# Chemistry of a Minibinder Interface on a FeoA-like Domain

The target was a ferrous iron transporter FeoA-like domain-containing protein from Bacillota, belonging to a family associated with bacterial uptake of ferrous iron. The site posed a mixed chemical problem. Its floor was greasy, formed by Leu32, Ile53, Leu60, Val61, Ala62 and Leu63, but positive charge surrounded it in the form of Arg28, Arg44, Lys45 and Arg64. A binder had to cover the first and answer the second. All structures and binding outcomes described here were computed, not measured in the laboratory.

Target sequence: MVKCLDQVTIGKKGTIEAIQTDHVTKERLESLGLIKGVEIEVVRKSPLGSPKIFRCLNTLVALRNDISRQIQVEVANE

Starting binder: MKEFLEIIRIPIPNGNSITLLYDEEKDYLVLKMNLPEEISQEDLIEAFEKLKERAEEAMKEKGIKNIEEKKEELKFFYEALKQ

Predicted complex (target, then binder):
Amino acid sequence: MVKCLDQVTIGKKGTIEAIQTDHVTKERLESLGLIKGVEIEVVRKSPLGSPKIFRCLNTLVALRNDISRQIQVEVANE
Amino acid sequence: MKEFLEIIRIPIPNGNSITLLYDEEKDYLVLKMNLPEEISQEDLIEAFEKLKERAEEAMKEKGIKNIEEKKEELKFFYEALKQ
């Protein structure tokens, strides 16, 4: 199933399906390794729920929820 | 074609680092971390504290506005790392 990254549960992973930001933001996120087809895991979140920390290969990235909700991921389980 | 502005990078041994990045057009910070597999929580927090101590001056040198708002974002990054 495809869902927004900011709604993926801590400890779960998905495969990046799309980045639905403006073009410049998309290019910048892709420069971090957030590219269609790459696996991304939700590792931690702040007590208030934002930002969250994600793992993509050997890189950890902390992103605000208003950015990560614009990233769609394919999650293998129901 | 525009990349994130690199504000500051704190090196960690063996080619690792913790880097503060900024989107000049959308006005948000990103924390990028390349860490050794078994970094201790204490070493991670120490590296972030070094970054935080230098971040305000680095942001001013880069011409970043709304420094107080950015300092609040750094506090939230810190809280996430402590989890």

In the starting model, the binder's Phe4 lay against the target's Arg28 and Leu32, and its Asp23 formed a salt bridge with Arg28. Binder Lys26 paired with the target's Asp22. Tyr28, Val30 and Met33 on a binder strand, and Phe77 on its last helix, covered greasy parts of the site. Each variant below was built on the running best at that point.

## 1. L31W + N34T

The L31W + N34T variant of the binder was predicted to lose affinity, by a large margin, and the starting design remained the running best. Leu31, on the central strand, had only grazed the target's Leu60. Trp31 lay against Ile53, Leu60 and Ala62 and gained a backbone pairing with Ala62. Residue 34 went from no steady contact to a slight one with Asn58 and Thr59, while Met33 lost its packing on Leu60. The contacts, richer on balance, do not explain the drop.

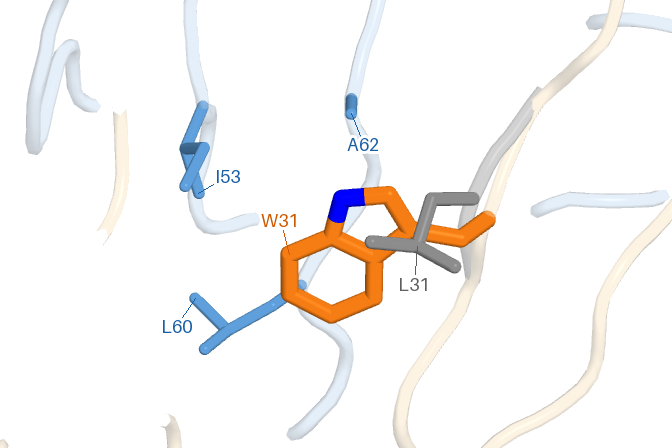
Close-up of L31W, with the old side chain in gray, the new one in orange and the target's Ile53, Leu60 and Ala62 in blue. Only one of the repeated predictions is pictured each time, with dashes for its possible hydrogen bonds; some don't hold up in repeat predictions, and the text doesn't count them.

## 2. E3K + F4K + A80S

E3K + F4K + A80S was predicted to be strongly unfavorable for binding, so the starting design was retained. Phe4, in the N-terminal loop, had covered the target's Arg28 and Leu32; Glu3 sat near Arg28, and Ala80, on the last helix, near Arg44 and Ile53. The model could no longer place the variant with confidence. A likely contributor was F4K, which replaced an aromatic ring with a positive charge beside an arginine, though the three changes were not separated.

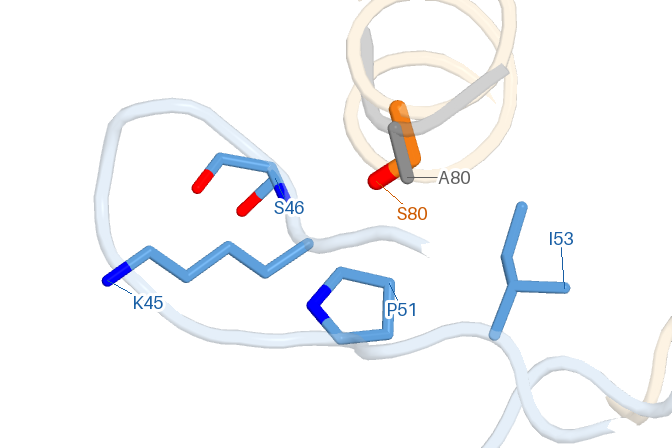
Close-up of A80S, with the variant laid onto the earlier design's pose and the target's Lys45, Ser46, Pro51 and Ile53 drawn.

## 3. L21F + Y28V + L81D

With L21F + Y28V + L81D, the binder's predicted engagement with the target faded severely, and the starting design stayed in place. Tyr28, on the central strand, had rested on the target's Ile67. Leu21 had made slight contact with Leu32, and Leu81 had no steady partner. No reliable placement emerged for the variant. Valine offers less surface than tyrosine for covering Ile67, which may have contributed, but the combination leaves the cause open.

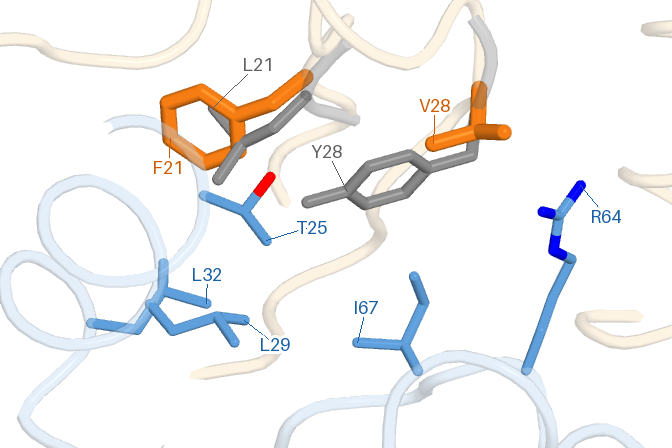
Close-up of Y28V and L21F, with the variant laid onto the earlier design's pose and the target's Thr25, Leu29, Leu32, Arg64 and Ile67 drawn.

## 4. E25D + K82S

Owing to E25D + K82S, the complex was predicted to strengthen plainly, and this variant became the running best. Glu25, in a binder loop, had only brushed the target's Val24 and Arg28; Asp25 formed a salt bridge with Arg28. Ser82, near the C-terminus, made slight contact with Arg44 where Lys82 had made none. The new charge pairing plausibly helped, although K82S also removed a positive charge and may share the credit.

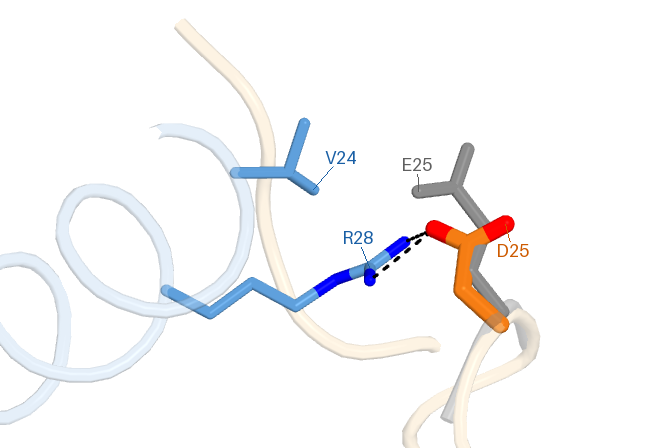
Close-up of E25D, with the target's Val24 and Arg28 drawn.

## 5. Y28R + N34D + F77M

The Y28R + N34D + F77M variant of the binder was predicted to lose affinity heavily, leaving the running best unchanged. In that design, Tyr28 packed against the target's Arg64 and Ile67, Phe77 covered Pro51 and Ala62, and Asn34 lightly touched Asn58 and Thr59. The variant had no dependable pose. Y28R probably hurt by setting one arginine against another at Arg64, but the model does not isolate it from its companions.

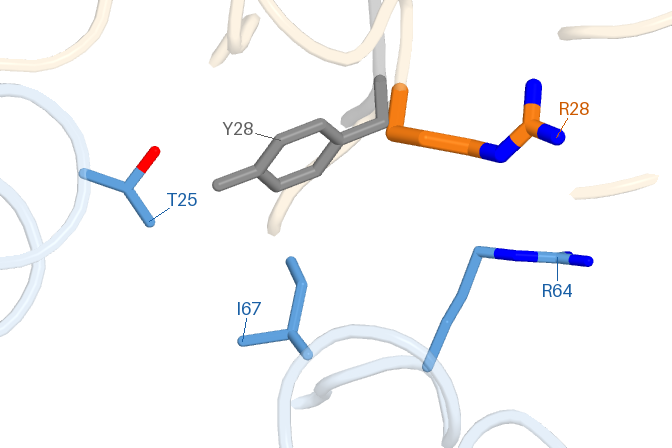
Close-up of Y28R, with the target's Thr25, Arg64 and Ile67 drawn.

## 6. K26R + N34D + F77H

K26R + N34D + F77H was predicted to be highly unfavorable for binding, and the running best was kept. Lys26, in a loop, had formed a salt bridge with the target's Asp22; Arg26 instead hydrogen-bonded to Thr25 and reached Ile67. Asp34 gained a hydrogen bond to Thr59. His77 kept Pro51 but lost Ala62, and neighboring Phe76 also let go of Pro51. The lost charge pair with Asp22 is one plausible cost among several.

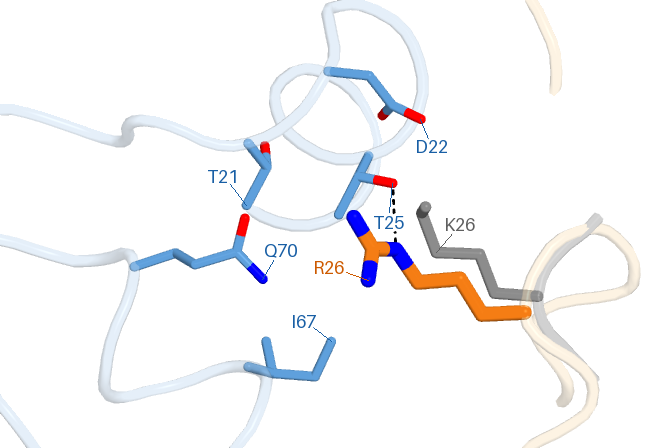
Close-up of K26R, with the target's Thr21, Asp22, Thr25, Ile67 and Gln70 drawn.

## 7. Q41K + F77M

With Q41K + F77M, predicted engagement with the target remained about steady, and the running best was not replaced. Gln41, on the first helix, lost its hydrogen bond to the target's Arg44 on becoming lysine, perhaps because two positive side chains repel. Met77 moved from Pro51 and Ala62 to Ile53, Leu60 and Val61. The whole pose shifted: the backbones of Lys26 and Asp27 gained hydrogen bonds to Arg64, while Leu31 lost its backbone pairing with Ala62.

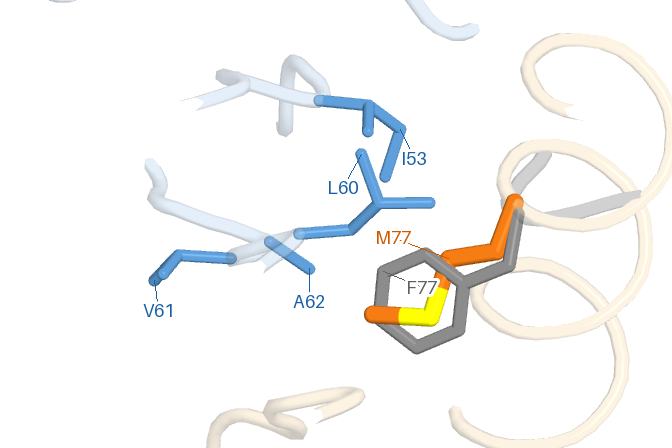
Close-up of F77M, with the old binder laid onto the new pose and the target's Ile53, Leu60, Val61 and Ala62 drawn.

## 8. E3I + F4H

Owing to E3I + F4H, the complex was predicted to weaken plainly, and the running best stood. The backbone of residue 3 kept its hydrogen bond to the target's Arg28, and His4 still lay on Arg28 and Leu32 as Phe4 had. Away from the changes, Leu35 lost a backbone pairing with Asn58. Histidine is more polar than phenylalanine and so perhaps a poorer cover for Leu32, although the contacts themselves barely registered a difference.

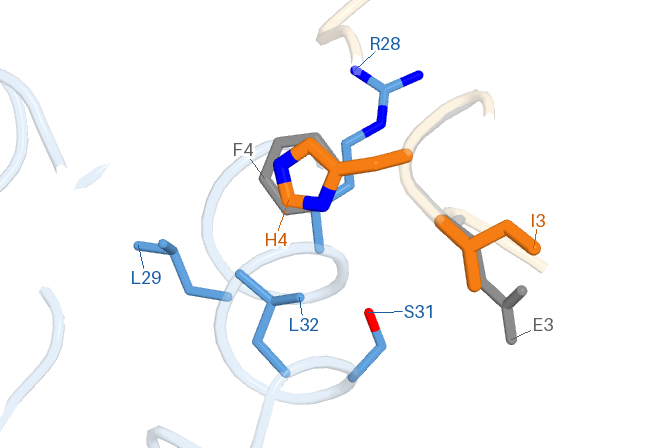
Close-up of F4H and E3I, with the target's Arg28, Leu29, Ser31 and Leu32 drawn.

## 9. E3K + E79Y

The E3K + E79Y variant of the binder was predicted to keep roughly the same affinity, so the running best was carried on unchanged. Lys3 held the backbone hydrogen bond to the target's Arg28, which does not depend on the side chain. On the last helix, Tyr79 packed on Pro47 just as Glu79 had. Met33 gained contact with Ile53 and Asn34 a hydrogen bond to Thr59, while Leu35 lost its pairing with Asn58. The preserved local contacts fit the flat result.

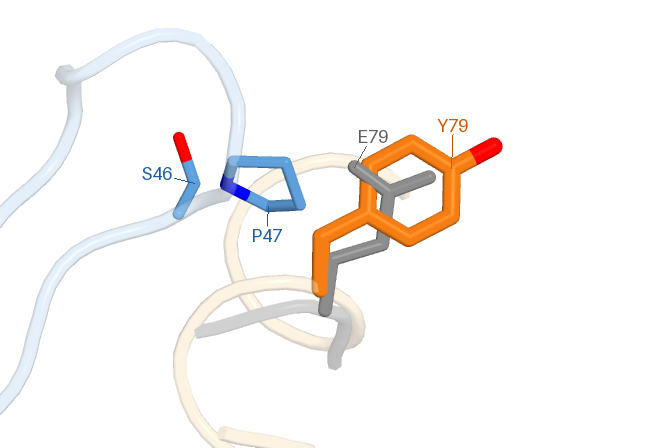
Close-up of E79Y, with the target's Ser46 and Pro47 drawn.

## 10. D23N + D25E + Y28W

D23N + D25E + Y28W was predicted to be unfavorable for binding, and the running best remained. Asp23, on a strand edge, had paired with the target's Arg28; Asn23, uncharged, barely met it. Glu25 preserved its own salt bridge with Arg28, and Glu3 gained one. In a shifted pose, Trp28 spread over Thr25, Arg28, Leu29, Leu63 and Ile67. Broader aromatic contact evidently did not rescue the variant; the lost charge at position 23 may have told against it.

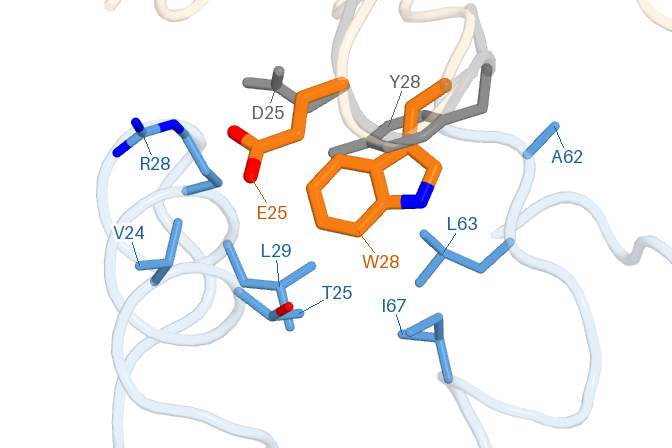
Close-up of Y28W and D25E, with the old binder laid onto the new pose and the target's Val24, Thr25, Arg28, Leu29, Ala62, Leu63 and Ile67 drawn.

## 11. K2H + D25E + L81D

With K2H + D25E + L81D, predicted engagement with the target faded sharply, and the running best was retained. Lys2 had lain on the target's Val24, but His2 found no steady partner. Glu25 kept the salt bridge with Arg28. Leu81, on the last helix, had packed on Ile53; Asp81 only skimmed Arg55, and the pose shifted. Placing a charged side chain where a greasy one had covered isoleucine is a reasonable suspect, though not an isolated one.

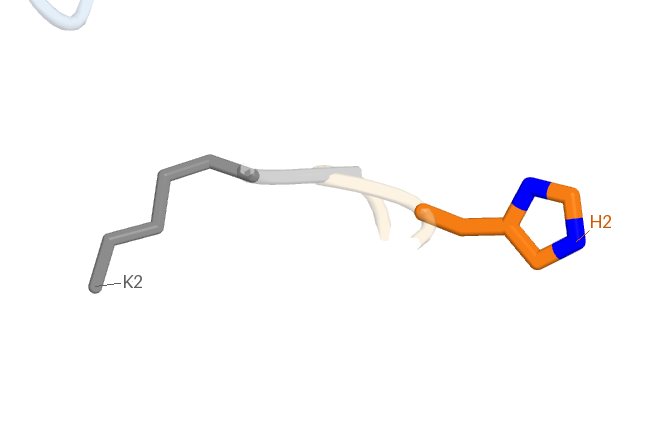
Close-up of K2H, with the old binder laid onto the new pose and no target residue near enough to be drawn.

## 12. D23S + E79R

Owing to D23S + E79R, the complex was predicted to weaken greatly, and the running best held its place. Ser23 replaced the salt bridge of Asp23 with a hydrogen bond to the target's Arg28. Arg79 still packed on Pro47, and Lys26 lost its packing on Thr25. The missing negative charge opposite Arg28 probably mattered, but E79R also brought positive charge to an already positive site, so the blame cannot be divided.

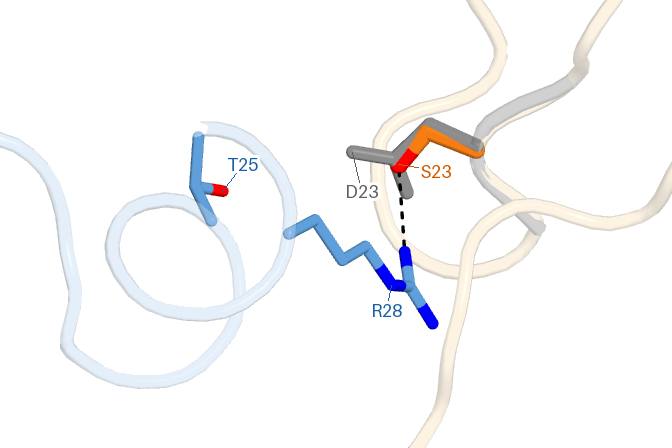
Close-up of D23S, with the target's Thr25 and Arg28 drawn.

## 13. K2L + F77M

The K2L + F77M variant of the binder was predicted to gain affinity plainly, and it became the running best. Leu2 stayed on the target's Val24 and added a backbone hydrogen bond to Arg28. Met77 traded Pro51 for Ile53, Leu60 and Val61 while keeping Ala62. The pose shifted, with the backbones of Lys26 and Asp27 now bonded to Arg64. Leucine suits Val24 better than a charged lysine does, a likely but unproven part of the gain.

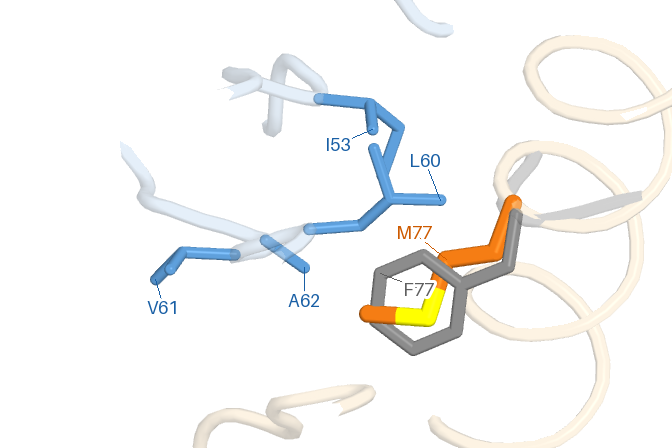
Close-up of F77M, with the old binder laid onto the new pose and the target's Ile53, Leu60, Val61 and Ala62 drawn.

## 14. L29I + E73W

L29I + E73W was predicted to be unfavorable for binding, and the running best was left as it was. Ile29 kept the backbone pairing of Leu29 with the target's Ala62. On the last helix, Glu73 had packed on Ala62; Trp73 covered Pro51, Ala62 and Arg64. More contact thus accompanied a poorer prediction. One possible reason is that tryptophan gave up a negative charge close to Arg64.

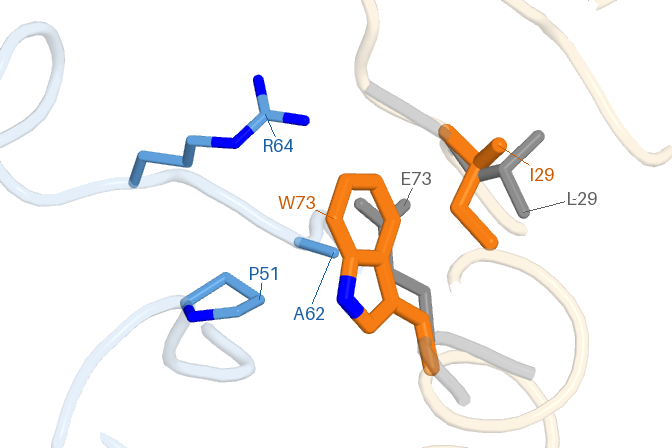
Close-up of E73W and L29I, with the target's Pro51, Ala62 and Arg64 drawn.

## 15. L2K + D27N

With L2K + D27N, predicted engagement with the target faded plainly, and the running best was kept. Lys2 retained the backbone hydrogen bond to the target's Arg28 but lost the packing of Leu2 on Val24. Asn27, on the central strand, barely touched Arg64, whose backbone hydrogen bond from Asp27 had disappeared. Glu73 also came away from Ala62. Losing greasy cover over Val24 fits the decline, as does the loss at position 27.

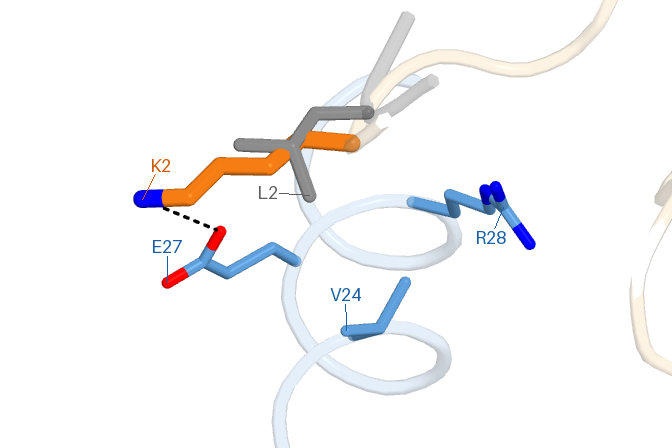
Close-up of L2K, with the target's Val24, Glu27 and Arg28 drawn.

## 16. D23E + A80L

Owing to D23E + A80L, the complex was predicted to weaken severely, and the running best was unchanged. Glu23 preserved the salt bridge with the target's Arg28 and added contact with Thr25. Ala80, on the last helix, had packed on Val43; Leu80 moved to Lys45, Ser46 and Ile53, and the pose shifted. Lys26 lost its contact with Thr25 and its bond to Arg64. The bulk of leucine may have displaced the helix, but D23E was not tested apart.

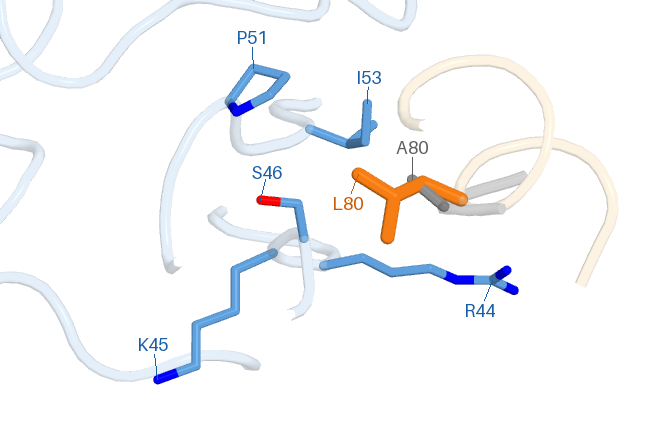
Close-up of A80L, with the old binder laid onto the new pose and the target's Arg44, Lys45, Ser46, Pro51 and Ile53 drawn.

## 17. M1Y + L35H

The M1Y + L35H variant of the binder was predicted to lose much of its affinity, so the running best remained. Tyr1 kept the backbone hydrogen bond of Met1 to the target's Arg28, and His35 gained both packing and a backbone pairing with Asn58. In the shifted pose, Lys26 lost its contacts with Arg64 and Ile67, while Leu31 regained its pairing with Ala62. These mixed exchanges do not account for so large a loss.

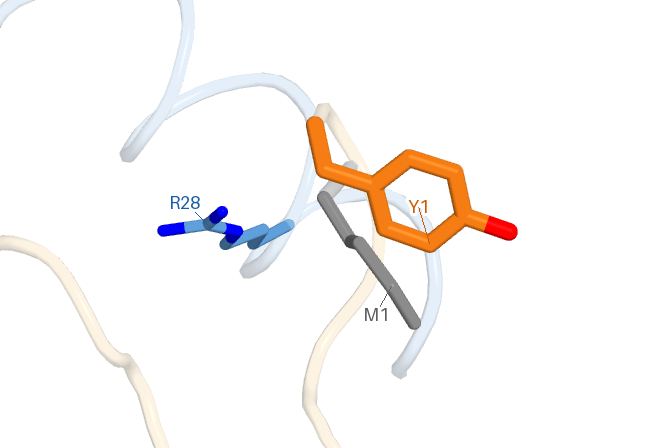
Close-up of M1Y, with the target's Arg28 drawn.

## 18. E24P + K70R + F76E

E24P + K70R + F76E was predicted to be favorable for binding, a plain improvement, and this variant became the running best. Pro24 touched the target's Arg28 as lightly as Glu24 had, and Arg70 kept the like charge of Lys70 near Arg64. On the last helix, Phe76 had covered Ser46, Pro47 and Ile53; Glu76 hydrogen-bonded to Ser46 and packed on Leu48 and Pro51. A polar partner for Ser46 may have helped, though the changes came together.

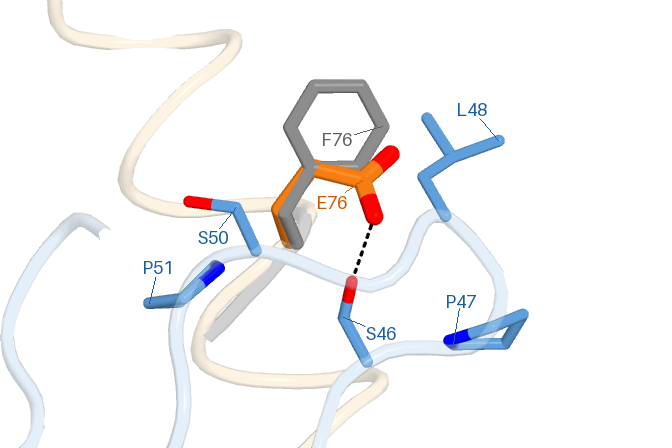
Close-up of F76E, with the old binder laid onto the new pose and the target's Ser46, Pro47, Leu48, Ser50 and Pro51 drawn.

## The final design

The last variant was the overall best, predicted to bind far better than the starting design, with a confidently modelled interface.

Final binder: MLEFLEIIRIPIPNGNSITLLYDPDKDYLVLKMNLPEEISQEDLIEAFEKLKERAEEAMKEKGIKNIEERKEELKEMYEALSQ

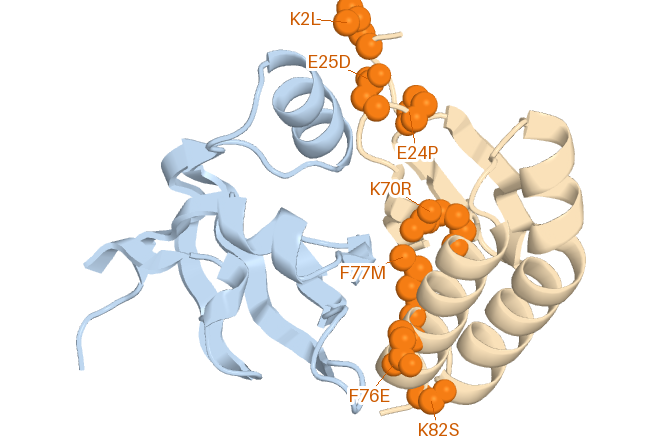
The whole final complex, with the target in pale blue, the binder in pale orange and the side chains that differ from the start as orange spheres.

## What this target wants from a binder

The predictions favor negative charge facing the target's Arg28. Asp23 and Asp25 both supply it in the final design; variants with Asn or Ser at 23 declined, while Glu at 25 kept the salt bridge but appeared only in declining combinations. Glu73 similarly pairs with Arg64, and Lys26 answers Asp22.

Greasy cover is favored at position 2 over Val24, at 4 over Leu32, and at 81 over Ile53. Lys or His at 4 and Asp at 81 accompanied losses. Tyr28 was never bettered by Val, Arg or Trp, and position 77 accepted Met, with His faring poorly in company. Ala80 appears to need a small side chain, though serine also fell within a failing group. Glu76 suits the more polar edge at Ser46.

The predictions advise against new positive charge near the target's arginines, with a caveat: Lys3 was tolerated alongside E79Y, and Arg70 sits in the best design. They also caution against equating more contact with better binding, since Trp at 28, 31 and 73 each touched more of the target in variants that declined. Because every variant combined changes, these remain preferences to test singly.